The target is a eukaryotic D-aminoacyl-tRNA deacylase.

Target sequence: MKAVIQRVTAASVTVDGEVVGQIGRGLCLLVGIAVDDTPKDVDWLAKKVTTLRLFEDAETGKAWDKSVKDLDLGILSVSQFTLYAVTSKGAKPDFHLAAKSDMSKDMYMGFLEKLGTAHKPERIQDGRFGAMMNVNIQNDGPVTILLDSRSK

Starting minibinder: ETVTMAVSVYPKKGESKAETKARAEKAIAVIEEAKKKSKDPDQKMTVKLYPINAEPEDDPFLKFRIFVKASKELVKEIKKALEAKGFDTNH

Predicted structure:
């Protein structure tokens, strides 16, 4: 299970001109699910996302001191199967390592629920699974972290 | 063995947060009725409702989210029942 984490001042998802998910300051996630992912991969990723210290302490000025959970900030999660692109065989990417649509949808919804349990359910925003989405990301830093539950 | 589904209930044009919540509660009633009418009415199901906001302080309001954890067979029946009542289950 893979994630791209971006620290943001704002992020949103629009589908057909309508906002379906939006946060101010917090984390924007792009999340990919592999064919062989399990609930243990979900638990690991939800815990890492909510506990990583990617924010400054506003009182002390210490960098990398506070998590999204410590600051009660928003998480916008977007499913992104293309994180499992295989490009070694030519210009056309192959996605055979990504989970099938039905399996990936069920596991992704489980991940959203686990993020809520690990942080706060009301702080977990999402896109629309399998839709064409416009994802607006105002990266703060920039700060971008790659996570892989299989390369801990 | 259970799977997780999610249902999002967005405000209609001019609809208040309270009115949107009432429609989300109607969706929960449809979900509970589908379990009651199933082959195994006593099967395990969990249903949780959350308000979802753009900011930590509950403003602006975006939607209600319902998580349903049930058997794959019951989730299919729930999707049918919700769609028949005009709820969008394509999440």
């Amino acid at each position: 299970m893979k994630a791209v984490i971006q620290r943001v001042t704002a992020a949103s998802v629009t589908v057909d001109g309508e906002v379906v998910g939006q946060i101010g300051r917090g984390l924007c996630l792009l999340v990919g699910i592999a064919v062989d992912d399990t609930p243990k991969d979900v638990d690991w990723l939800a815990k890492k996302v909510t506990t990583l210290r990617l924010f400054e302490d506003a009182e002390t000025g210490k960098a990398w001191d506070k998590s999204v959970k410590d600051l009660d900030l928003g998480i916008l999660s977007v499913s992104q199967f293309t994180l499992y692109a295989v490009t070694s065989k030519g210009a056309k990417p192959d996605f055979h390592l990504a989970a099938k649509s039905d399996m990936s949808k069920d596991m992704y919804m489980g991940f959203l629920e686990k993020l809520g349990t690990a942080h706060k359910p009301e702080r977990i925003q999402d896109g629309r699974f399998g839709a064409m989405m416009n994802v607006n990301i105002q990266n703060d830093g920039p700060v971008t972290i790659l996570l892989d539950s299989r390369s801990k | 063995e259970t799977v997780t589904m999610a249902v999002s209930v967005y405000p209609k044009k001019g609809e208040s947060k309270a009115e949107t919540k009432a429609r989300a509660e109607k969706a929960i009633a449809v979900i509970e009725e589908a379990k009651k009418k199933s082959k195994d009415p006593d099967q395990k199901m969990t249903v949780k409702l959350y308000p979802i906001n753009a900011e930590p302080e509950d403003d602006p309001f975006l939607k209600f989210r319902i998580f349903v954890k049930a058997s794959k067979e019951l989730v299919k029946e729930i999707k049918k029942a919700l769609e028949a009542k005009g709820f969008d289950t394509n999440h």

Every structure and every shift in binding described here is a computed prediction, not a measurement.

## Step 1: Y10M/I52V/N53Y/A54L

Y10M/I52V/N53Y/A54L underperforms the starting design in silico, so the start remains the template, the best design so far on which each step builds. In the template, binder Y10 hydrogen-bonds to the backbone of target V20. Binder I52 and the backbone of N53 meet target Q125, while binder A54 rests against target Q22. Methionine lacks the tyrosine hydroxyl, and the other changes reshape the end of strand 2 and its loop. The variant cannot be placed reliably on the target, so no single change can be blamed.

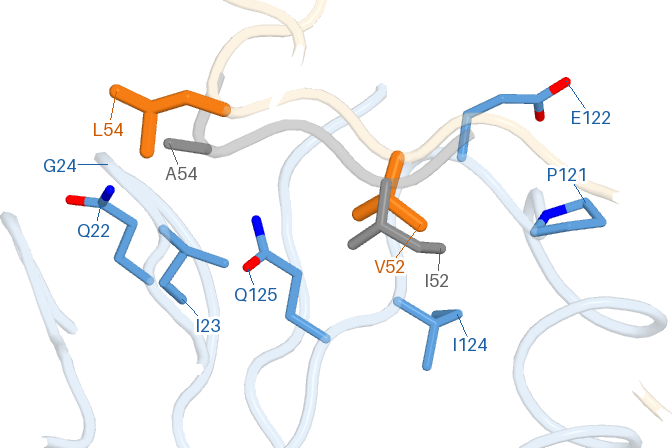
I52V and A54L near target Q22 and Q125, with old side chains gray, new ones orange and target residues blue. These views use one predicted model apiece and draw its polar contacts as dashes; the text counts only contacts that most of the models share.

## Step 2: A54S/E57V/R65A/T89S

With A54S/E57V/R65A/T89S, the design underperforms by a wide margin and has no dependable predicted binding mode. The likeliest cause is R65A on strand 3. That arginine both hydrogen-bonds to the backbone of target I124 and forms a salt bridge with target D126, and alanine can do neither. Binder A54 lies against target Q22, and binder E57 and T89 only graze the target, though these changes may contribute too.

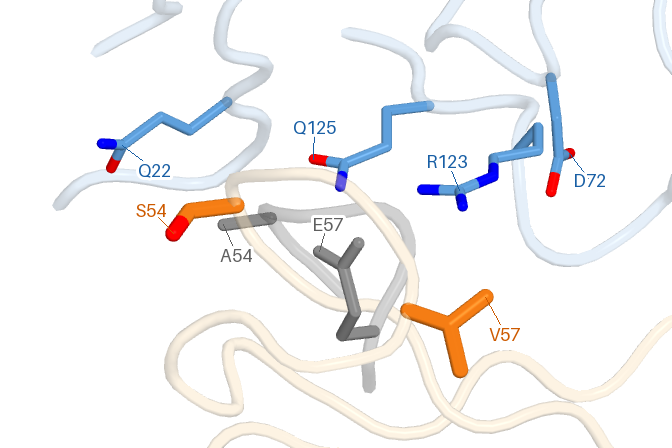
A54S and E57V, shown with target Q22, R123 and Q125.

## Step 3: V3A/N90T

V3A/N90T underperforms the template in silico. Binder V3, on strand 1, sits against target D106, and alanine would offer less surface there. Binder N90 only brushes target K105 and R128. A looser fit against the target helix is plausible, but the variant's placement is too uncertain to confirm it.

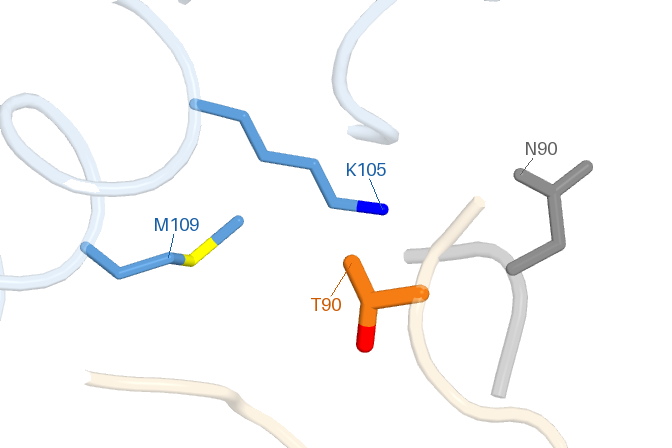
N90T near target K105 and M109, with the variant laid onto the earlier design's pose.

## Step 4: P51Q/I52K/E55K/D88K

Predicted binding falls steeply with P51Q/I52K/E55K/D88K. In the template, binder P51 and I52 lean on target E122 and Q125, binder E55 lies near target R123, and binder D88 pairs with target R128. Turning both acids into lysines puts positive charge near those arginines. Repulsion could explain why no convincing complex emerges, as could disturbance of strand 2.

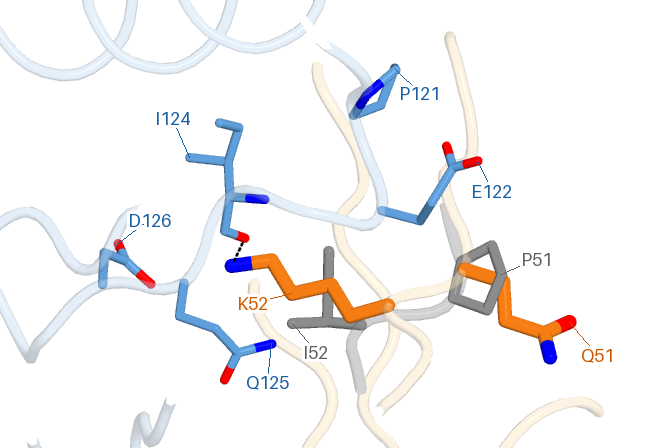
I52K and P51Q alongside target P121, E122 and Q125.

## Step 5: A6W/N90V

A6W/N90V underperforms heavily in silico, leaving the binder without a clear position. The methyl group of binder A6, on strand 1, nestles against target M109, and a rigid indole probably needs more room than this spot offers. N90V alters only a marginal contact, but its effect is not separated here.

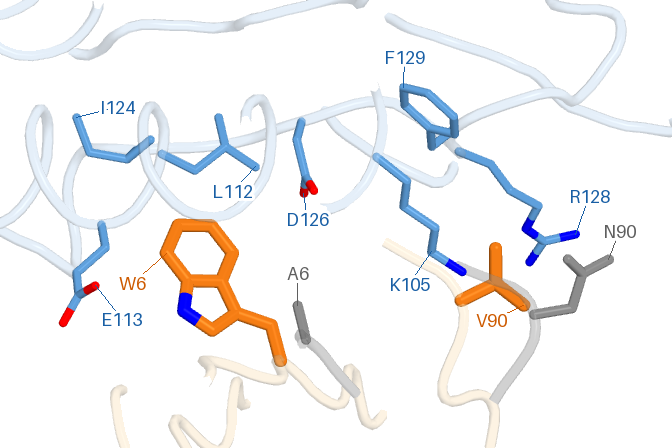
A6W and N90V, with target residues including L112, D126 and R128.

## Step 6: H91N

H91N outperforms in silico and becomes the template. The binder's terminal histidine skims several target residues, including K105, M109 and R128, without settling on any. Asparagine instead lies against target R128. The smaller polar side chain seems to fit better beside this target loop, and since it is the only change, the predicted gain belongs to it.

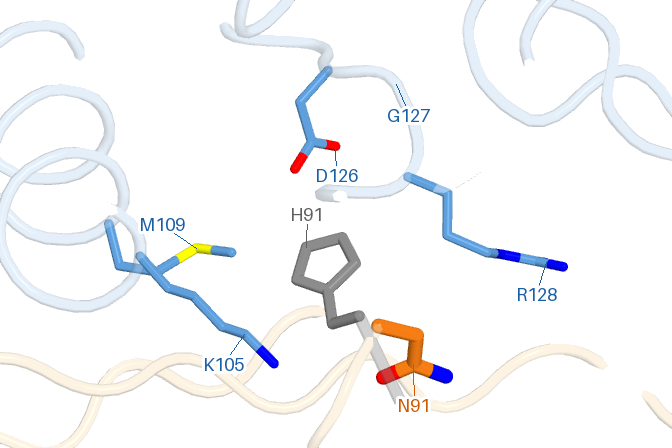
H91N among target K105, M109, D126, G127 and R128.

## Step 7: A6L

On its own, A6L greatly underperforms the new template. Leucine looks like a natural hydrophobic partner for target M109, which binder A6 already touches, yet no reliable complex is predicted. Its forked side chain may not fit the space beside target M109 and L112. Position 6 is clearly sensitive, and hydrophobicity alone does not satisfy it.

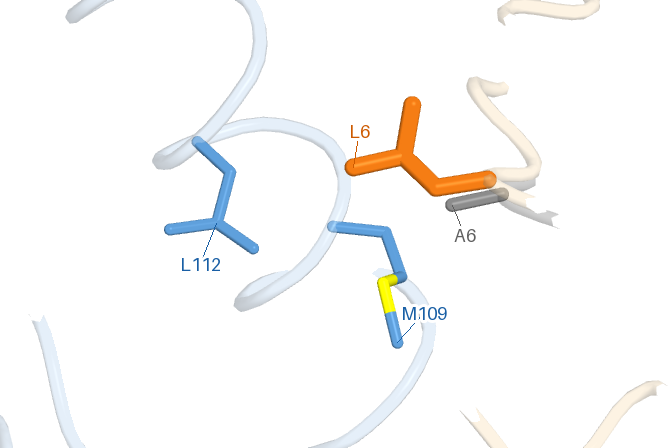
A6L beside target M109 and L112.

## Step 8: L62A/K79Y

L62A/K79Y outperforms the template in silico, and both changes carry forward. Binder L62 rests on target G21, whereas alanine only grazes target Q125. Binder K79, on helix 2, forms a salt bridge with target D106 in this template, whereas tyrosine just reaches target K105. Elsewhere, binder D88 and N90 engage target R128, while binder I52 and A54 lose their contacts.

These trades do not clearly explain the gain. Binder K79 sits near the like-charged target K105 in the starting model, so removing its charge may help.

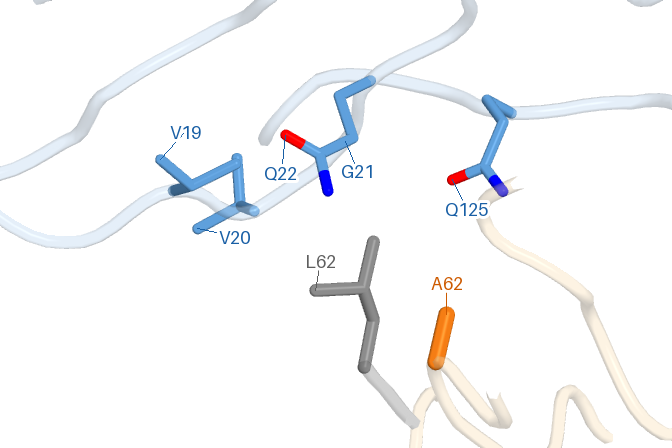
L62A, shown with target V19 through Q22 and Q125.

## Step 9: A6M/S8Q/F61L/K72R

Predicted binding improves with A6M/S8Q/F61L/K72R, which becomes the template. Binder M6 keeps the contact with target M109 and extends to L112. Binder Q8 hydrogen-bonds to target D126, and binder R72 forms a salt bridge with target D106, where the old serine and lysine have no lasting partners. Position 61 stays unengaged, while binder Y10 loses target V20 and binder T89 loses a backbone hydrogen bond to target K105.

Why might methionine fit where leucine and tryptophan apparently do not? It is unbranched and flexible, so it may thread into a space that excludes wider shapes. Still, the credit belongs to the whole set.

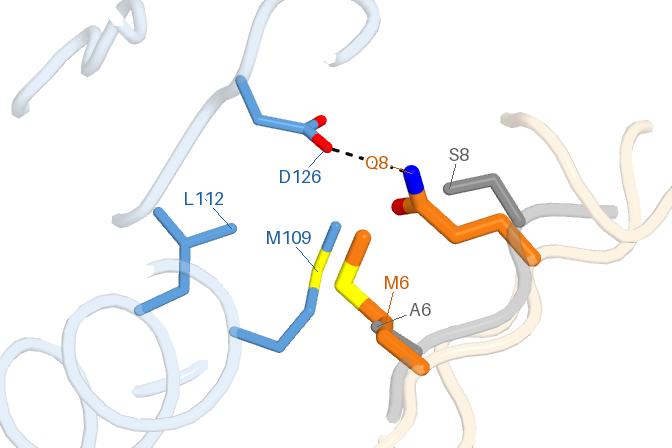
A6M and S8Q with target M109, L112 and D126.

## Step 10: M6A/V7L/P51A/E55L

M6A/V7L/P51A/E55L underperforms in silico and is dropped. Back at alanine, position 6 touches target M109 but no longer L112. In this template, binder E55 lies against target I23 and pairs with target R123, and leucine loses both, keeping only the backbone hydrogen bond to target Q22. Contacts at binder positions 7 and 51 are unchanged. The lost packing and charge pair are the likely costs, even though binder T89 regains its bond to target K105.

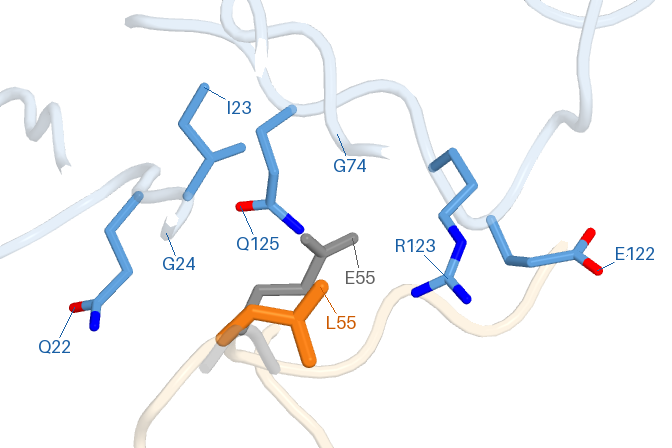
E55L near target Q22, I23 and R123.

## Step 11: F67Q

The single change F67Q underperforms the template. On strand 3, the phenylalanine ring covers target L112 and E113, while glutamine retains only E113. Binder T4 and M6 pick up contacts with target E113, and T4 leaves target G110. The new contacts do not make up the difference, which suggests that target L112 needs a hydrophobic partner here.

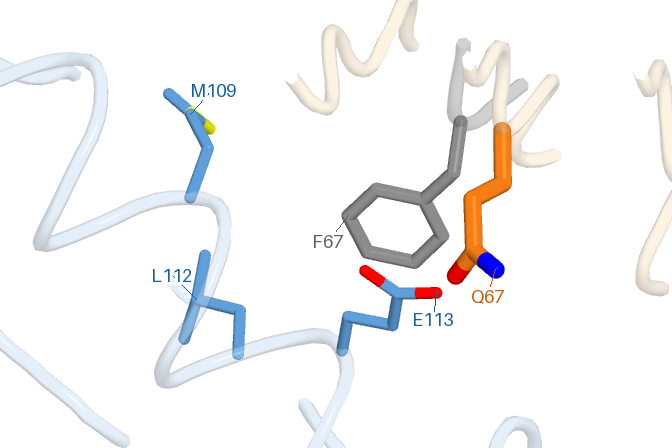
F67Q beside target M109, L112 and E113.

## Step 12: M6H/E55S/R65K/K69N

M6H/E55S/R65K/K69N falls short of the template in silico. Each change gives something up. Binder H6 misses target L112, binder S55 keeps only a faint contact with target R123, and binder N69 loses the salt bridge to target E113. Binder K65 still pairs with target D126 but drops the bond to the target I124 backbone, a double role better suited to arginine's broad guanidinium group.

Binder K63 also shifts from target D126 to Q125. New hydrogen bonds from binder Y10 and N53 apparently do not compensate.

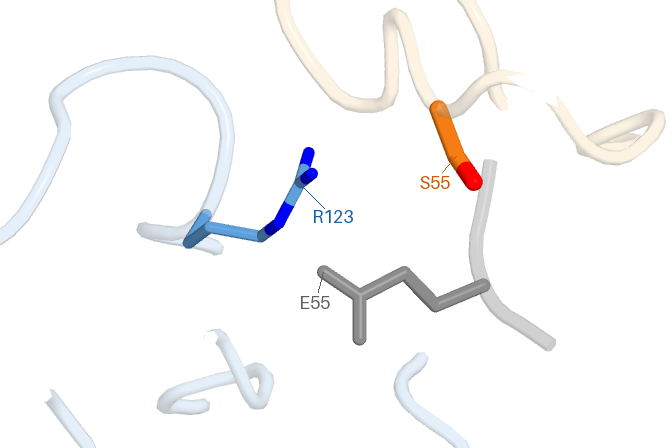
E55S and target R123, with the old binder laid onto the new pose.

## Step 13: T2Q/K12R

T2Q/K12R roughly matches the template in silico and is not kept. Neither binder position has a lasting contact with the target before or after, so the level result is unsurprising.

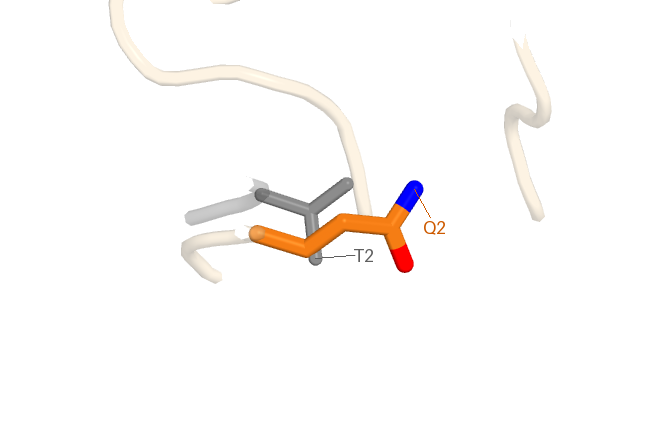
T2Q, with no target residue close enough to be drawn.

## Step 14: Q8K/K48L/E55R/K63M

Q8K/K48L/E55R/K63M comes out about even, leaving the template in place. Binder K8 forms a salt bridge with target D126 and hydrogen-bonds to the backbone of target G127, and binder L48 settles against target E113. Binder Y10 and N91 add bonds to the target backbone at V20 and F129. In exchange, binder R55 loses the glutamate's contacts, and binder M63 cannot pair with target D126. Gains and losses seem to cancel, with the new lysine perhaps standing in for the one removed at position 63.

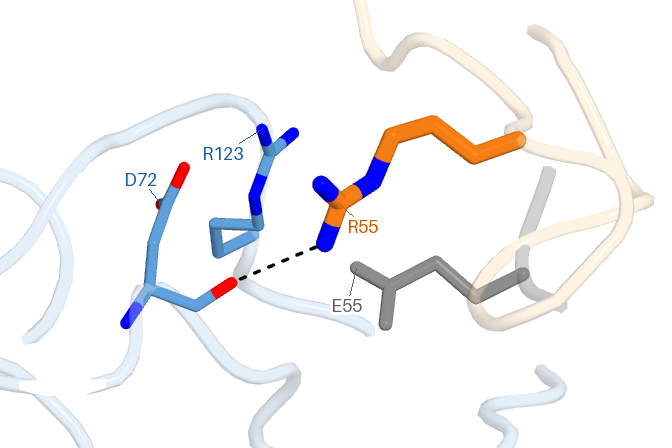
E55R with target D72 and R123, the old binder laid onto the new pose.

## Step 15: K12R/K17L/L49M/K69L

K12R/K17L/L49M/K69L outperforms in silico and is adopted as the template. Binder positions 12, 17 and 49 make no persistent target contact, and K69L actually gives up a salt bridge with target E113. Elsewhere, binder L61 gains target V19, and binder N53 now bonds to target Q125 through its side chain instead of its backbone. Contacts at the changed positions do not explain the gain, which may come from a subtle shift in how the binder sits.

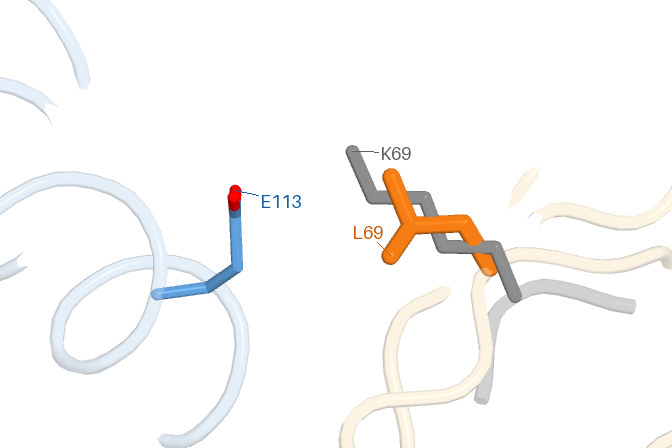
K69L next to target E113.

## Step 16: Y50R/L61F/K63R/N90Q

Y50R/L61F/K63R/N90Q underperforms sharply in silico, with no trustworthy placement on the target. In the template, binder Y50 lies against target P121, binder L61 against target V19 and V20, and binder K63 pairs with target D126, while binder N90 is peripheral. Replacing the ring beside proline with a charged chain may be costly, and the larger residues at 61 and 63 may crowd the target's strands. These effects cannot be told apart.

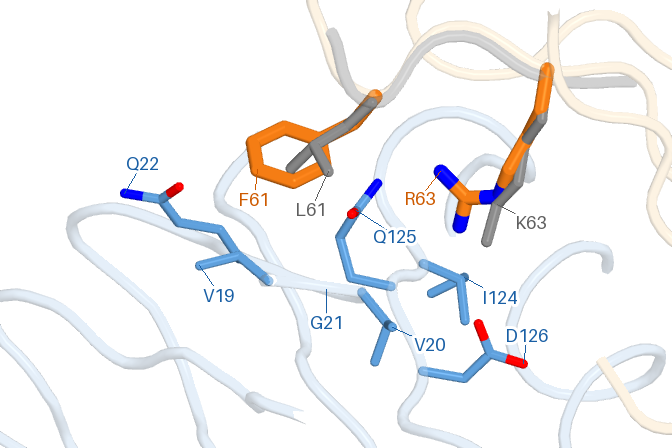
L61F and K63R near target V19, V20, Q125 and D126.

## What the predictions favor

The best design is the template from step 15, which far outperforms the start in silico. It carries A6M/S8Q/K12R/K17L/L49M/F61L/L62A/K69L/K72R/K79Y/H91N.

Final sequence: ETVTMMVQVYPRKGESLAETKARAEKAIAVIEEAKKKSKDPDQKMTVKMYPINAEPEDDPLAKFRIFVLASRELVKEIYKALEAKGFDTNN

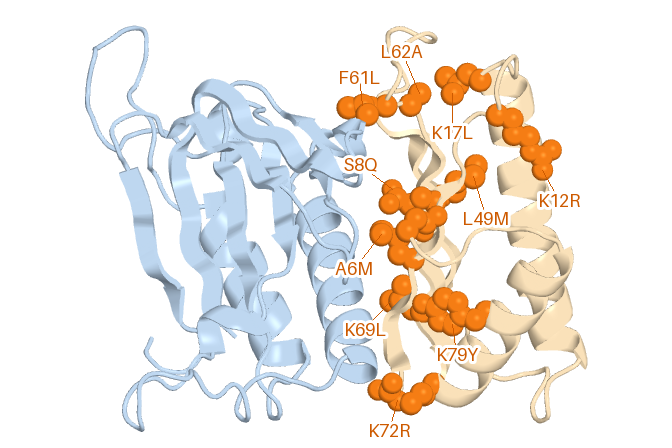
The whole final complex, with the target pale blue, the binder pale orange and side chains that differ from the start as orange spheres.

The predictions favor hydrophobic cover for the target helix at M109 and L112, supplied by a flexible methionine at binder position 6 and an aromatic ring at 67, with binder V3 and T4 alongside. Target D126 is best met by hydrogen-bond donors and positive charge, here binder Q8, K63 and R65, with the arginine also reaching the target I124 backbone.

Around this center, the modelled interface sets binder Y50 against target P121, binder L61 against target V19 and V20, and binder N53 at target Q125. Binder K48 and R72 answer the target acids E113 and D106, and asparagine is preferred over histidine at the binder's C-terminus.

The clearest things to avoid are leucine at binder position 6 and glutamine at 67, each tested alone. Grouped changes also argue, less directly, against rings at 6, replacing binder R65 or Y50, and putting several lysines along the surface facing target R123 and R128.